User: The target is the epidermal differentiation-specific-like protein from Callorhinchus milii.

Target sequence: MSITLYNETSLGGGGQTYTEDVPDMKDFSNRARSLKVEGYPWVAFTKKAFQGEFKIYRVGQYMNLNDFAVKISSLRVIKESLENPQITLYKNVNYTGARKDIFEEIDNVDQIKKEIGGEISSHKIKEGVWILCKDEHFCGERMFTKENVPNYVQIGWKNQLSSLKPLTPSDFE

Starting minibinder: NELTEEDRQNLIDYLRMLIEQVKNGEVDLTTTWLGVHGGLKSGDPEIAALVKELIAAIDEYEAQ

Backbone model:
Amino acid sequence: MSITLYNETSLGGGGQTYTEDVPDMKDFSNRARSLKVEGYPWVAFTKKAFQGEFKIYRVGQYMNLNDFAVKISSLRVIKESLENPQITLYKNVNYTGARKDIFEEIDNVDQIKKEIGGEISSHKIKEGVWILCKDEHFCGERMFTKENVPNYVQIGWKNQLSSLKPLTPSDFE
Amino acid sequence: NELTEEDRQNLIDYLRMLIEQVKNGEVDLTTTWLGVHGGLKSGDPEIAALVKELIAAIDEYEAQ
Repeated sequence: MSITLYNETSLGGGGQTYTEDVPDMKDFSNRARSLKVEGYPWVAFTKKAFQGEFKIYRVGQYMNLNDFAVKISSLRVIKESLENPQITLYKNVNYTGARKDIFEEIDNVDQIKKEIGGEISSHKIKEGVWILCKDEHFCGERMFTKENVPNYVQIGWKNQLSSLKPLTPSDFE
Repeated sequence: NELTEEDRQNLIDYLRMLIEQVKNGEVDLTTTWLGVHGGLKSGDPEIAALVKELIAAIDEYEAQ
């Protein structure tokens, strides 16, 4: 179960293989022009520390990365089940206060904010992988997340969440 | 959005905690790099100084 990145198209040139999350690709950062995925799906990010734009690559071979050529700077493996996604959004930090369990995409969180009586400040992920977006309808800056976040201030997302969706196979390359 | 004074102090305390954890070898690099990114978005000079200190601690840890 791995991702192999190549510095030329068509799986050519030098290859670098990774088997776990890579927050900093160091010397191979911004060099990949093709890649191969085996085992689990992988997420490629355009910035270090899993930031920036991202694409999700299912098992397979990708001979040309197109607009992601020479832009991949960090990687995450997806080992989580995507079948029964659940995230809990909390009003207060540290998973406290009013809360709402979410099982499907939400294209505008305004009703959730009304129900919990305020902004969303923390979340727990029970299952799946989630994409959080700063604008409505899954637009704006996006965050790929599979971790609990105890305080949105600590990640720069205070008062920023506007829509969210679970990762599904329709999001794969 | 500007941080409230409470939010600012929380982020300062959080970054100091992360620095201490890295120096003690109690490192989760994914969480630590997320803290770096969160701190960089703040725009606050004191927080920016802590982010630089955290990055330096990470570099020292990885050099071991």

Model: All structures and binding effects here are predicted from modelled interfaces, not measured.

User: Is there any binding benefit from the binder edit L3Q?

Model: None. It's a major predicted liability. L3, in the binder's opening loop, only grazes target V153, yet with glutamine there the model cannot place the binder reliably. So light a contact hardly explains the loss, though leucine may help hold the binder's own structure together. The starting design remains the running best.

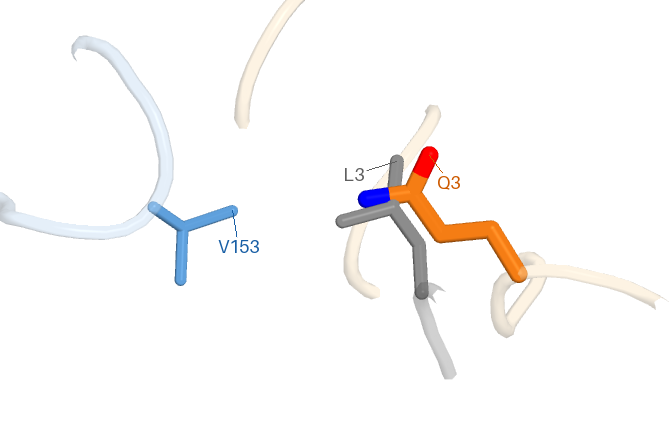
L3Q beside target V153, with the old side chain in gray, the new one in orange and target residues in blue. Throughout, dashed lines are the polar contacts of just the one model drawn; the discussion ignores those that don't recur across predictions.

User: If G38A were the only difference from the running best, would binding remain the same?

Model: No, it is predicted to increase. G38, in helix 2, only skims target Q154, I155 and G156, whereas alanine rests against Q154 and I155. Its methyl group probably fills a small gap, and alanine also suits a helix better than glycine. G38A is carried forward.

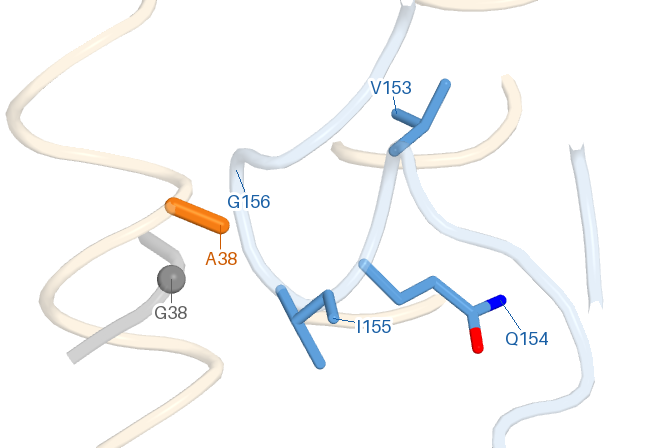
G38A with target V153, Q154, I155 and G156.

User: Would you expect L34V with H37Y to destabilise the binder–target complex?

Model: No, the complex is likely stabilised. Both sit in helix 2. L34 makes only glancing contact with target Q51 and Q154, while V34 settles against Q51 and I155. Y37 gives up histidine's hydrogen bond to target Q51 but still lies against it and reaches K47 too, as suits a broad ring beside long side chains.

Elsewhere, binder E2 gains a backbone hydrogen bond to target N159, binder T30 meets target A49, and binder W33 shifts from target A49 to K48. Binder D7 and L11 lose packing against target K158 and V153, respectively. A closer fit of helix 2 may explain the gain, but neither edit can take sole credit. Both are kept.

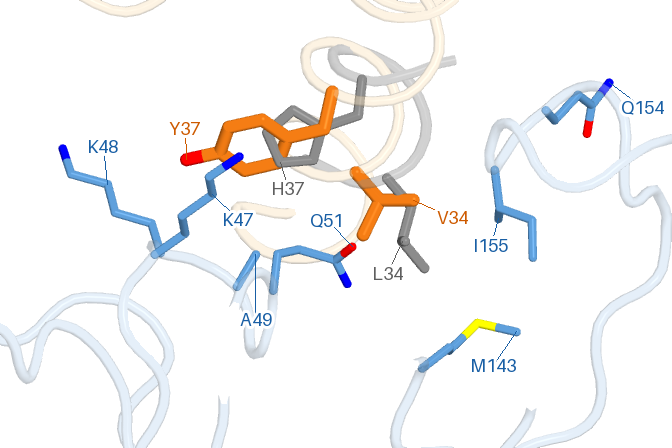
L34V and H37Y with target residues including K47, Q51 and I155.

User: Relative to the running best, would D7F with Y14H be expected to raise or lower binding?

Model: Lower it sharply, most likely. In helix 1, D7 touches target V153 and forms a salt bridge with K158, while Y14 leans on target Q154. Phenylalanine removes the negative charge and histidine offers a smaller ring. No dependable bound arrangement emerges, and either edit could be responsible. Neither is kept.

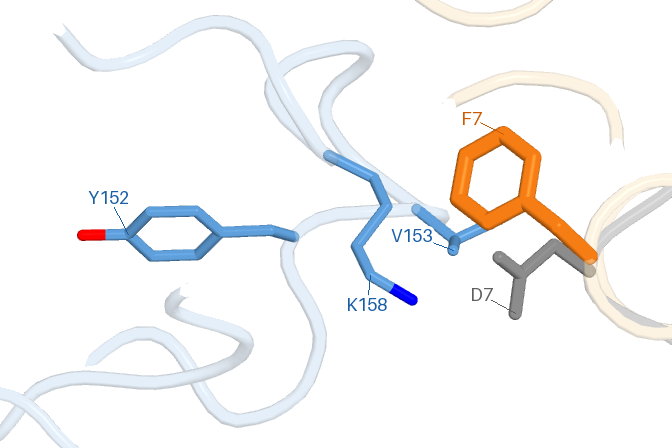
D7F laid onto the earlier design's pose, with target Y152, V153 and K158.

User: For binding to the target, is the T30S and K41L variant an upgrade or a downgrade?

Model: A steep predicted downgrade. In helix 2, T30 sits against target A49 and F50, and K41 forms a salt bridge with target E141, despite the nearby positive charge of target K134. Serine lacks threonine's methyl group and leucine cannot pair with E141. Either loss might be why the model finds no convincing placement. Both edits are dropped.

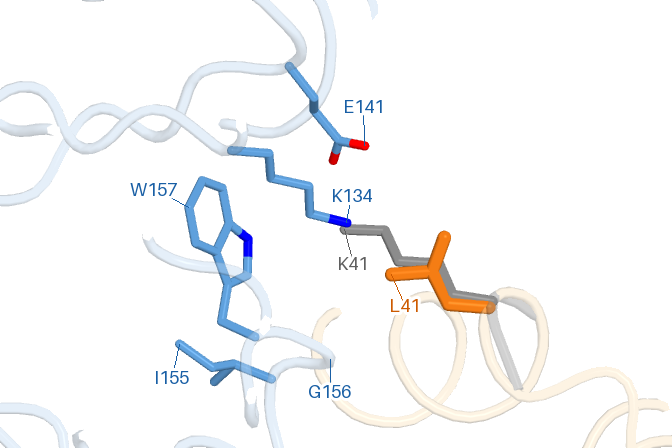
K41L laid onto the earlier design's pose, with target residues including K134 and E141.

User: Does T30V bring any binding benefit?

Model: No predicted benefit, no harm. Valine swaps threonine's hydroxyl for a methyl, keeping contact with target F50 and exchanging A49 for P23, all nonpolar partners. Binder W33 regains target A49, but the hydrogen bonds from binder E2 to target N159 and binder N10 to target Q154 disappear. These changes may cancel out, and the running best stays as it is.

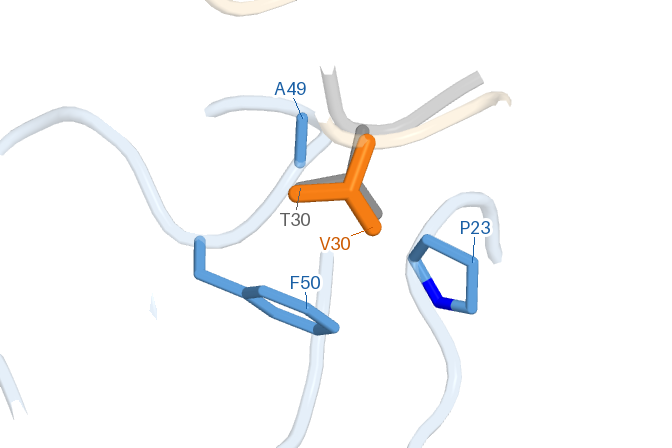
T30V with target P23, A49 and F50.

User: If N10Q and T30V together were the only differences from the running best, would binding remain the same?

Model: No, the prediction is that it would increase. V30 again lies against target P23 and F50. In helix 1, N10 hydrogen-bonds to target N151 and Q154, while Q10 keeps only the N151 bond, and binder E2 again loses its bond to target N159. Since T30V alone is neutral, the gain points to N10Q, at least alongside V30. The contacts don't show why, though the longer amide may reach N151 more comfortably. Both edits join the running best.

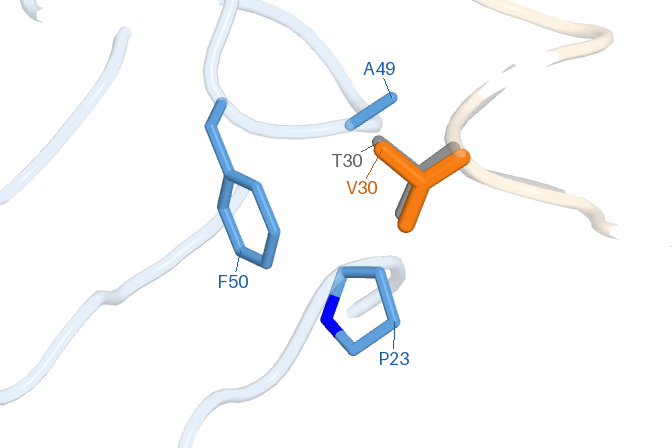
T30V with target P23, A49 and F50.

User: Would you expect D7E with L40E to destabilise the complex?

Model: No, its stability likely stays the same. E7 preserves both the contact with target V153 and the salt bridge to K158, suggesting that either acidic side chain serves. Position 40, in helix 2, has no lasting contact with the target before or after. Binder V30 picks up target A49 and binder Y37 hydrogen-bonds to the backbone of target K48, without a net gain. Neither edit is adopted.

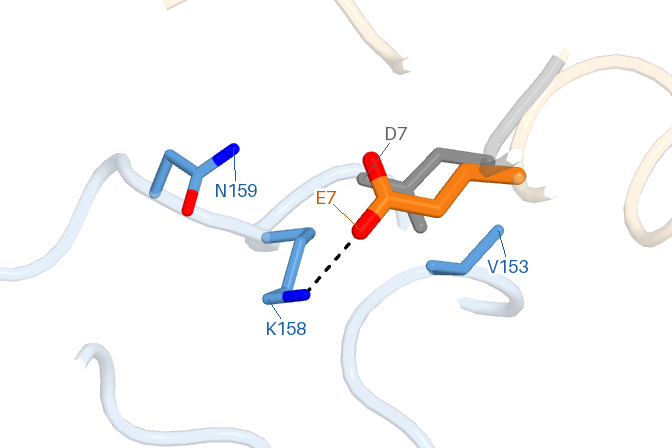
D7E with target V153, K158 and N159.

User: Would A38I be expected to raise or lower binding?

Model: Lower it, most likely, and by a lot. Isoleucine touches target I155 just as alanine does, but its neighbours rearrange. Binder V30, W33 and V34 lose target P23, K48 and Q51, respectively, while binder D7, W33 and Y37 gain target K158, P23 and A49. The bulky, branched side chain probably nudges helix 2 out of its seat, so the gap seems to fit a methyl but not this much. A38 stays.

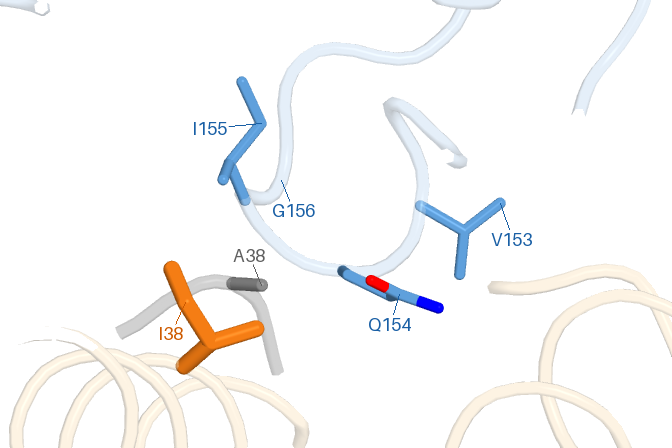
A38I with target V153, Q154, I155 and G156.

User: Is the Q10R and L11D variant an upgrade or a downgrade for binding?

Model: A large downgrade, as modelled. Q10 hydrogen-bonds to target N151, and L11 brushes target V153. Arginine replaces the neutral amide with a longer, positive group, while aspartate puts a charge beside a nonpolar residue. Either could explain why the binder no longer settles into a credible position. Both are discarded.

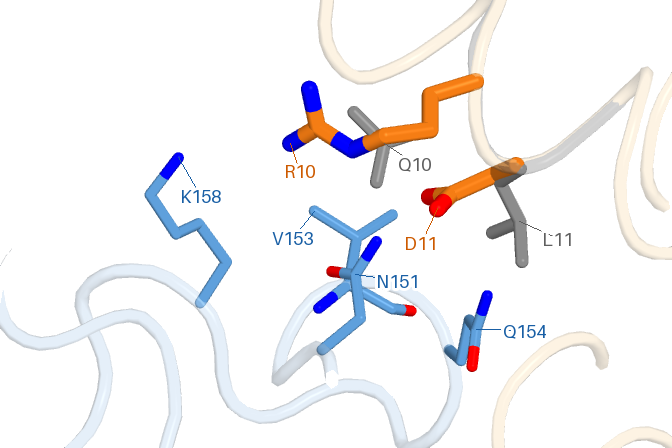
Q10R and L11D laid onto the earlier design's pose, with target N151, V153, Q154 and K158.

User: Any binding benefit from Q10L with E62D?

Model: None. The pair is a predicted liability. L10 rests on target V153 but cannot make glutamine's hydrogen bond to N151. In helix 3, E62 lies near the similarly charged target D24, whereas D62 just grazes target K26. Easing that repulsion ought to help, so the lost hydrogen bond is the likelier cause, though the edits aren't separated. Neither is kept.

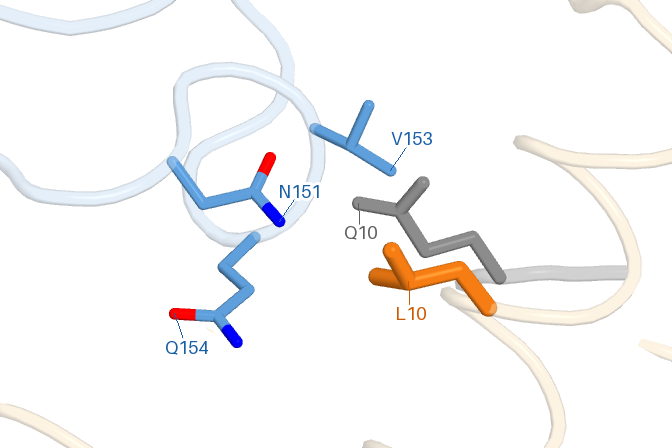
Q10L with target N151, V153 and Q154.

User: If N1S and G35T were the only differences from the running best, would binding remain the same?

Model: No, it is expected to decrease. At the binder's tip, N1 skims target N159 and Q160, and serine skims only N159. In helix 2, G35 lightly touches target Q154, while T35 hydrogen-bonds to its backbone. Binder Y37 also gains a bond to the backbone of target K48. These contacts don't account for the decline, though threonine might crowd a close approach. The running best is unchanged.

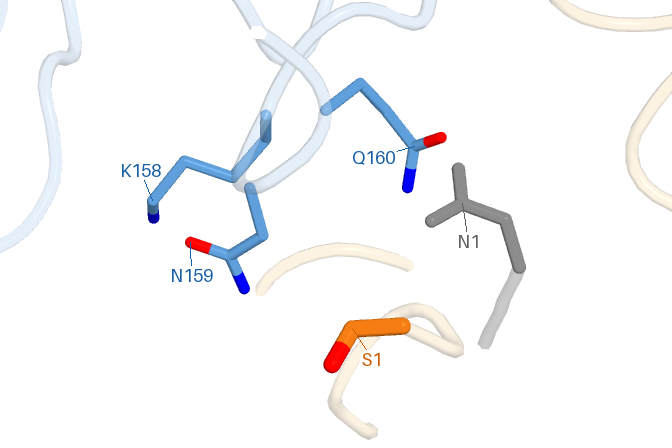
N1S with target K158, N159 and Q160.

User: Would you expect D7F with Y14L to destabilise the complex?

Model: Yes, it is likely destabilised severely. F7 cannot form the salt bridge to target K158, and L14 lacks the ring that lies against target Q154. The model gives no trustworthy complex. With two helix 1 contacts altered at once, the blame can't be divided, and both edits are set aside.

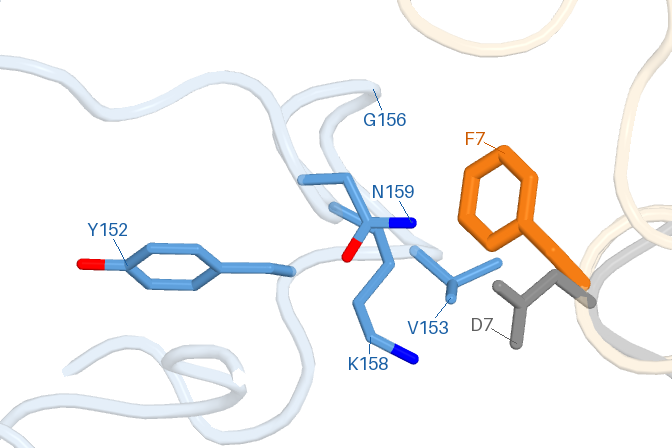
D7F laid onto the earlier design's pose, with target residues including V153 and K158.

User: Would Y14L alone be expected to raise or lower binding?

Model: Lower it greatly, most likely. Even with D7 intact, the binder has no reliable placement. Tyrosine's broad, flat ring probably covers target Q154 in a way leucine can't, so nonpolar character alone seems insufficient. This edit could account for the previous trial's result without D7F. Y14 is retained.

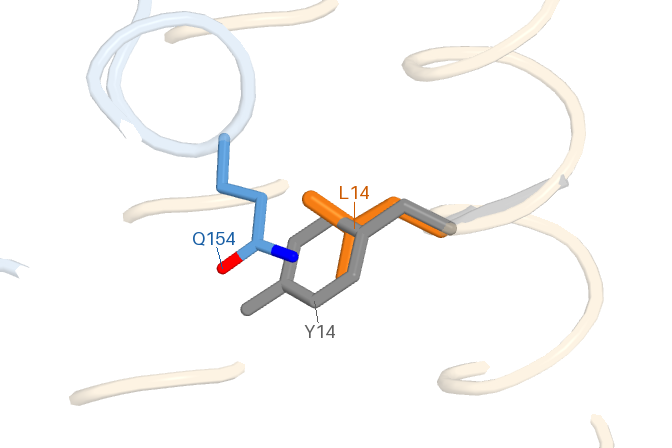
Y14L laid onto the earlier design's pose, with target Q154.

User: For binding, is the D7G variant an upgrade or a downgrade?

Model: A heavy predicted downgrade. Glycine removes the side chain that touches target V153 and pairs with K158, and the model can no longer seat the binder convincingly. Given that glutamate is tolerated, the negative charge probably matters, although glycine may also loosen helix 1. D7 remains.

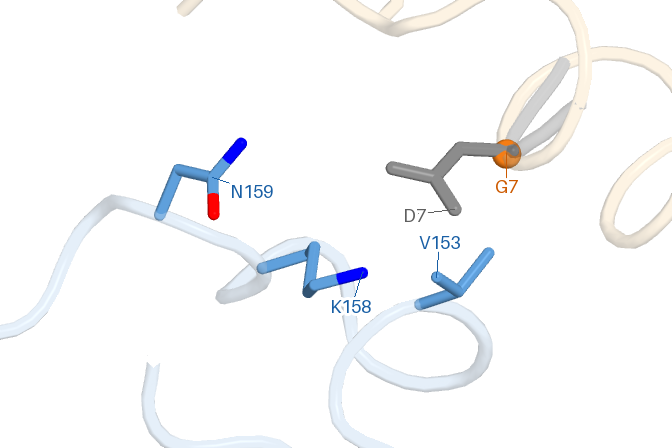
D7G laid onto the earlier design's pose, with target V153, K158 and N159.

User: Is there any binding benefit from Q10R with Y37P?

Model: None. They are a serious liability in the predictions, leaving no well-defined complex. Arginine again replaces the amide that bonds to target N151. Proline removes the ring lying against target K47 and Q51, and may kink helix 2. Both trials with Q10R include another disruptive edit, so its own effect is unknown. Neither edit is carried forward.

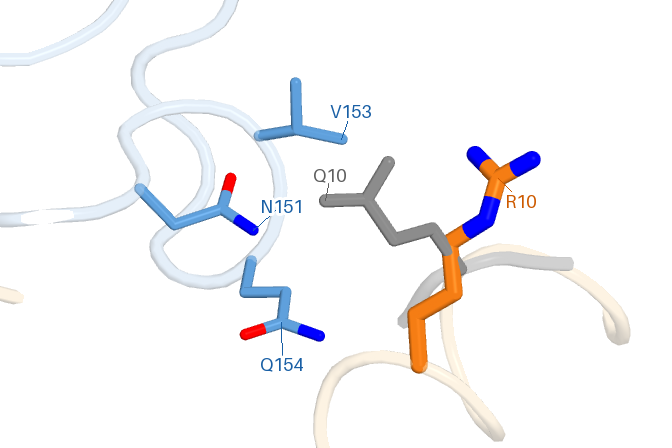
Q10R with target N151, V153 and Q154.

User: If L11Y and K41L were the only differences from the running best, would binding remain the same?

Model: No, it is predicted to fall steeply, with no believable bound position. Tyrosine adds bulk where L11 only brushes target V153, and L41 forfeits the salt bridge to target E141. Both variants containing K41L fare badly, which suggests that this bridge matters but doesn't isolate it. Both edits are dropped.

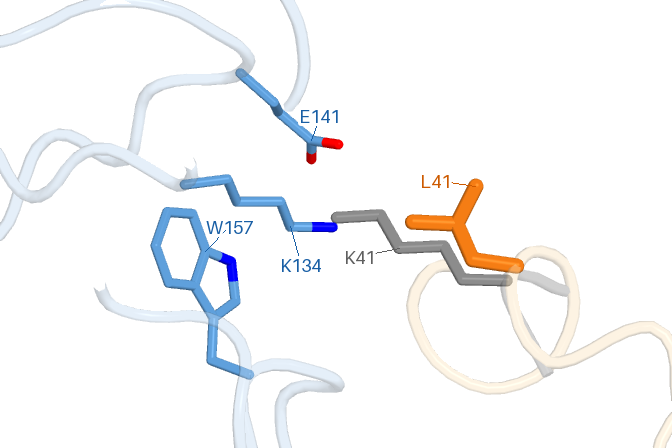
K41L laid onto the earlier design's pose, with target K134, E141 and W157.

User: Which design is best overall, and what does this target want from a binder?

Model: The best carries N10Q, T30V, L34V, H37Y and G38A. It is predicted to bind far better than the starting design, with a confidently modelled interface.

Its sequence is: NELTEEDRQQLIDYLRMLIEQVKNGEVDLVTTWVGVYAGLKSGDPEIAALVKELIAAIDEYEAQ

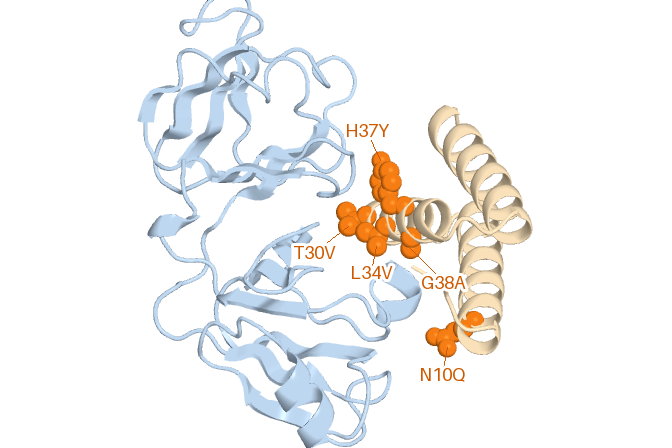
The final complex, with the target in pale blue, the binder in pale orange and side chains that differ from the start as orange spheres.

On binder helix 1, the predictions favor an acidic residue at 7 for target K158, glutamine at 10 for target N151, and tyrosine at 14 against target Q154.

On helix 2, they favor valine or threonine at 30 by target F50, W33 left in place by target K48, and alanine at 38 against target I155. Valine at 34 and tyrosine at 37 are favored as a pair, covering target K47, Q51 and I155. Lysine at 41 appears worth keeping for target E141.

They disfavor glutamine at 3, glycine at 7, leucine at 14 and isoleucine at 38. Paired edits also suggest caution about replacing L11, losing the amide at 10, enlarging G35 or putting proline into helix 2.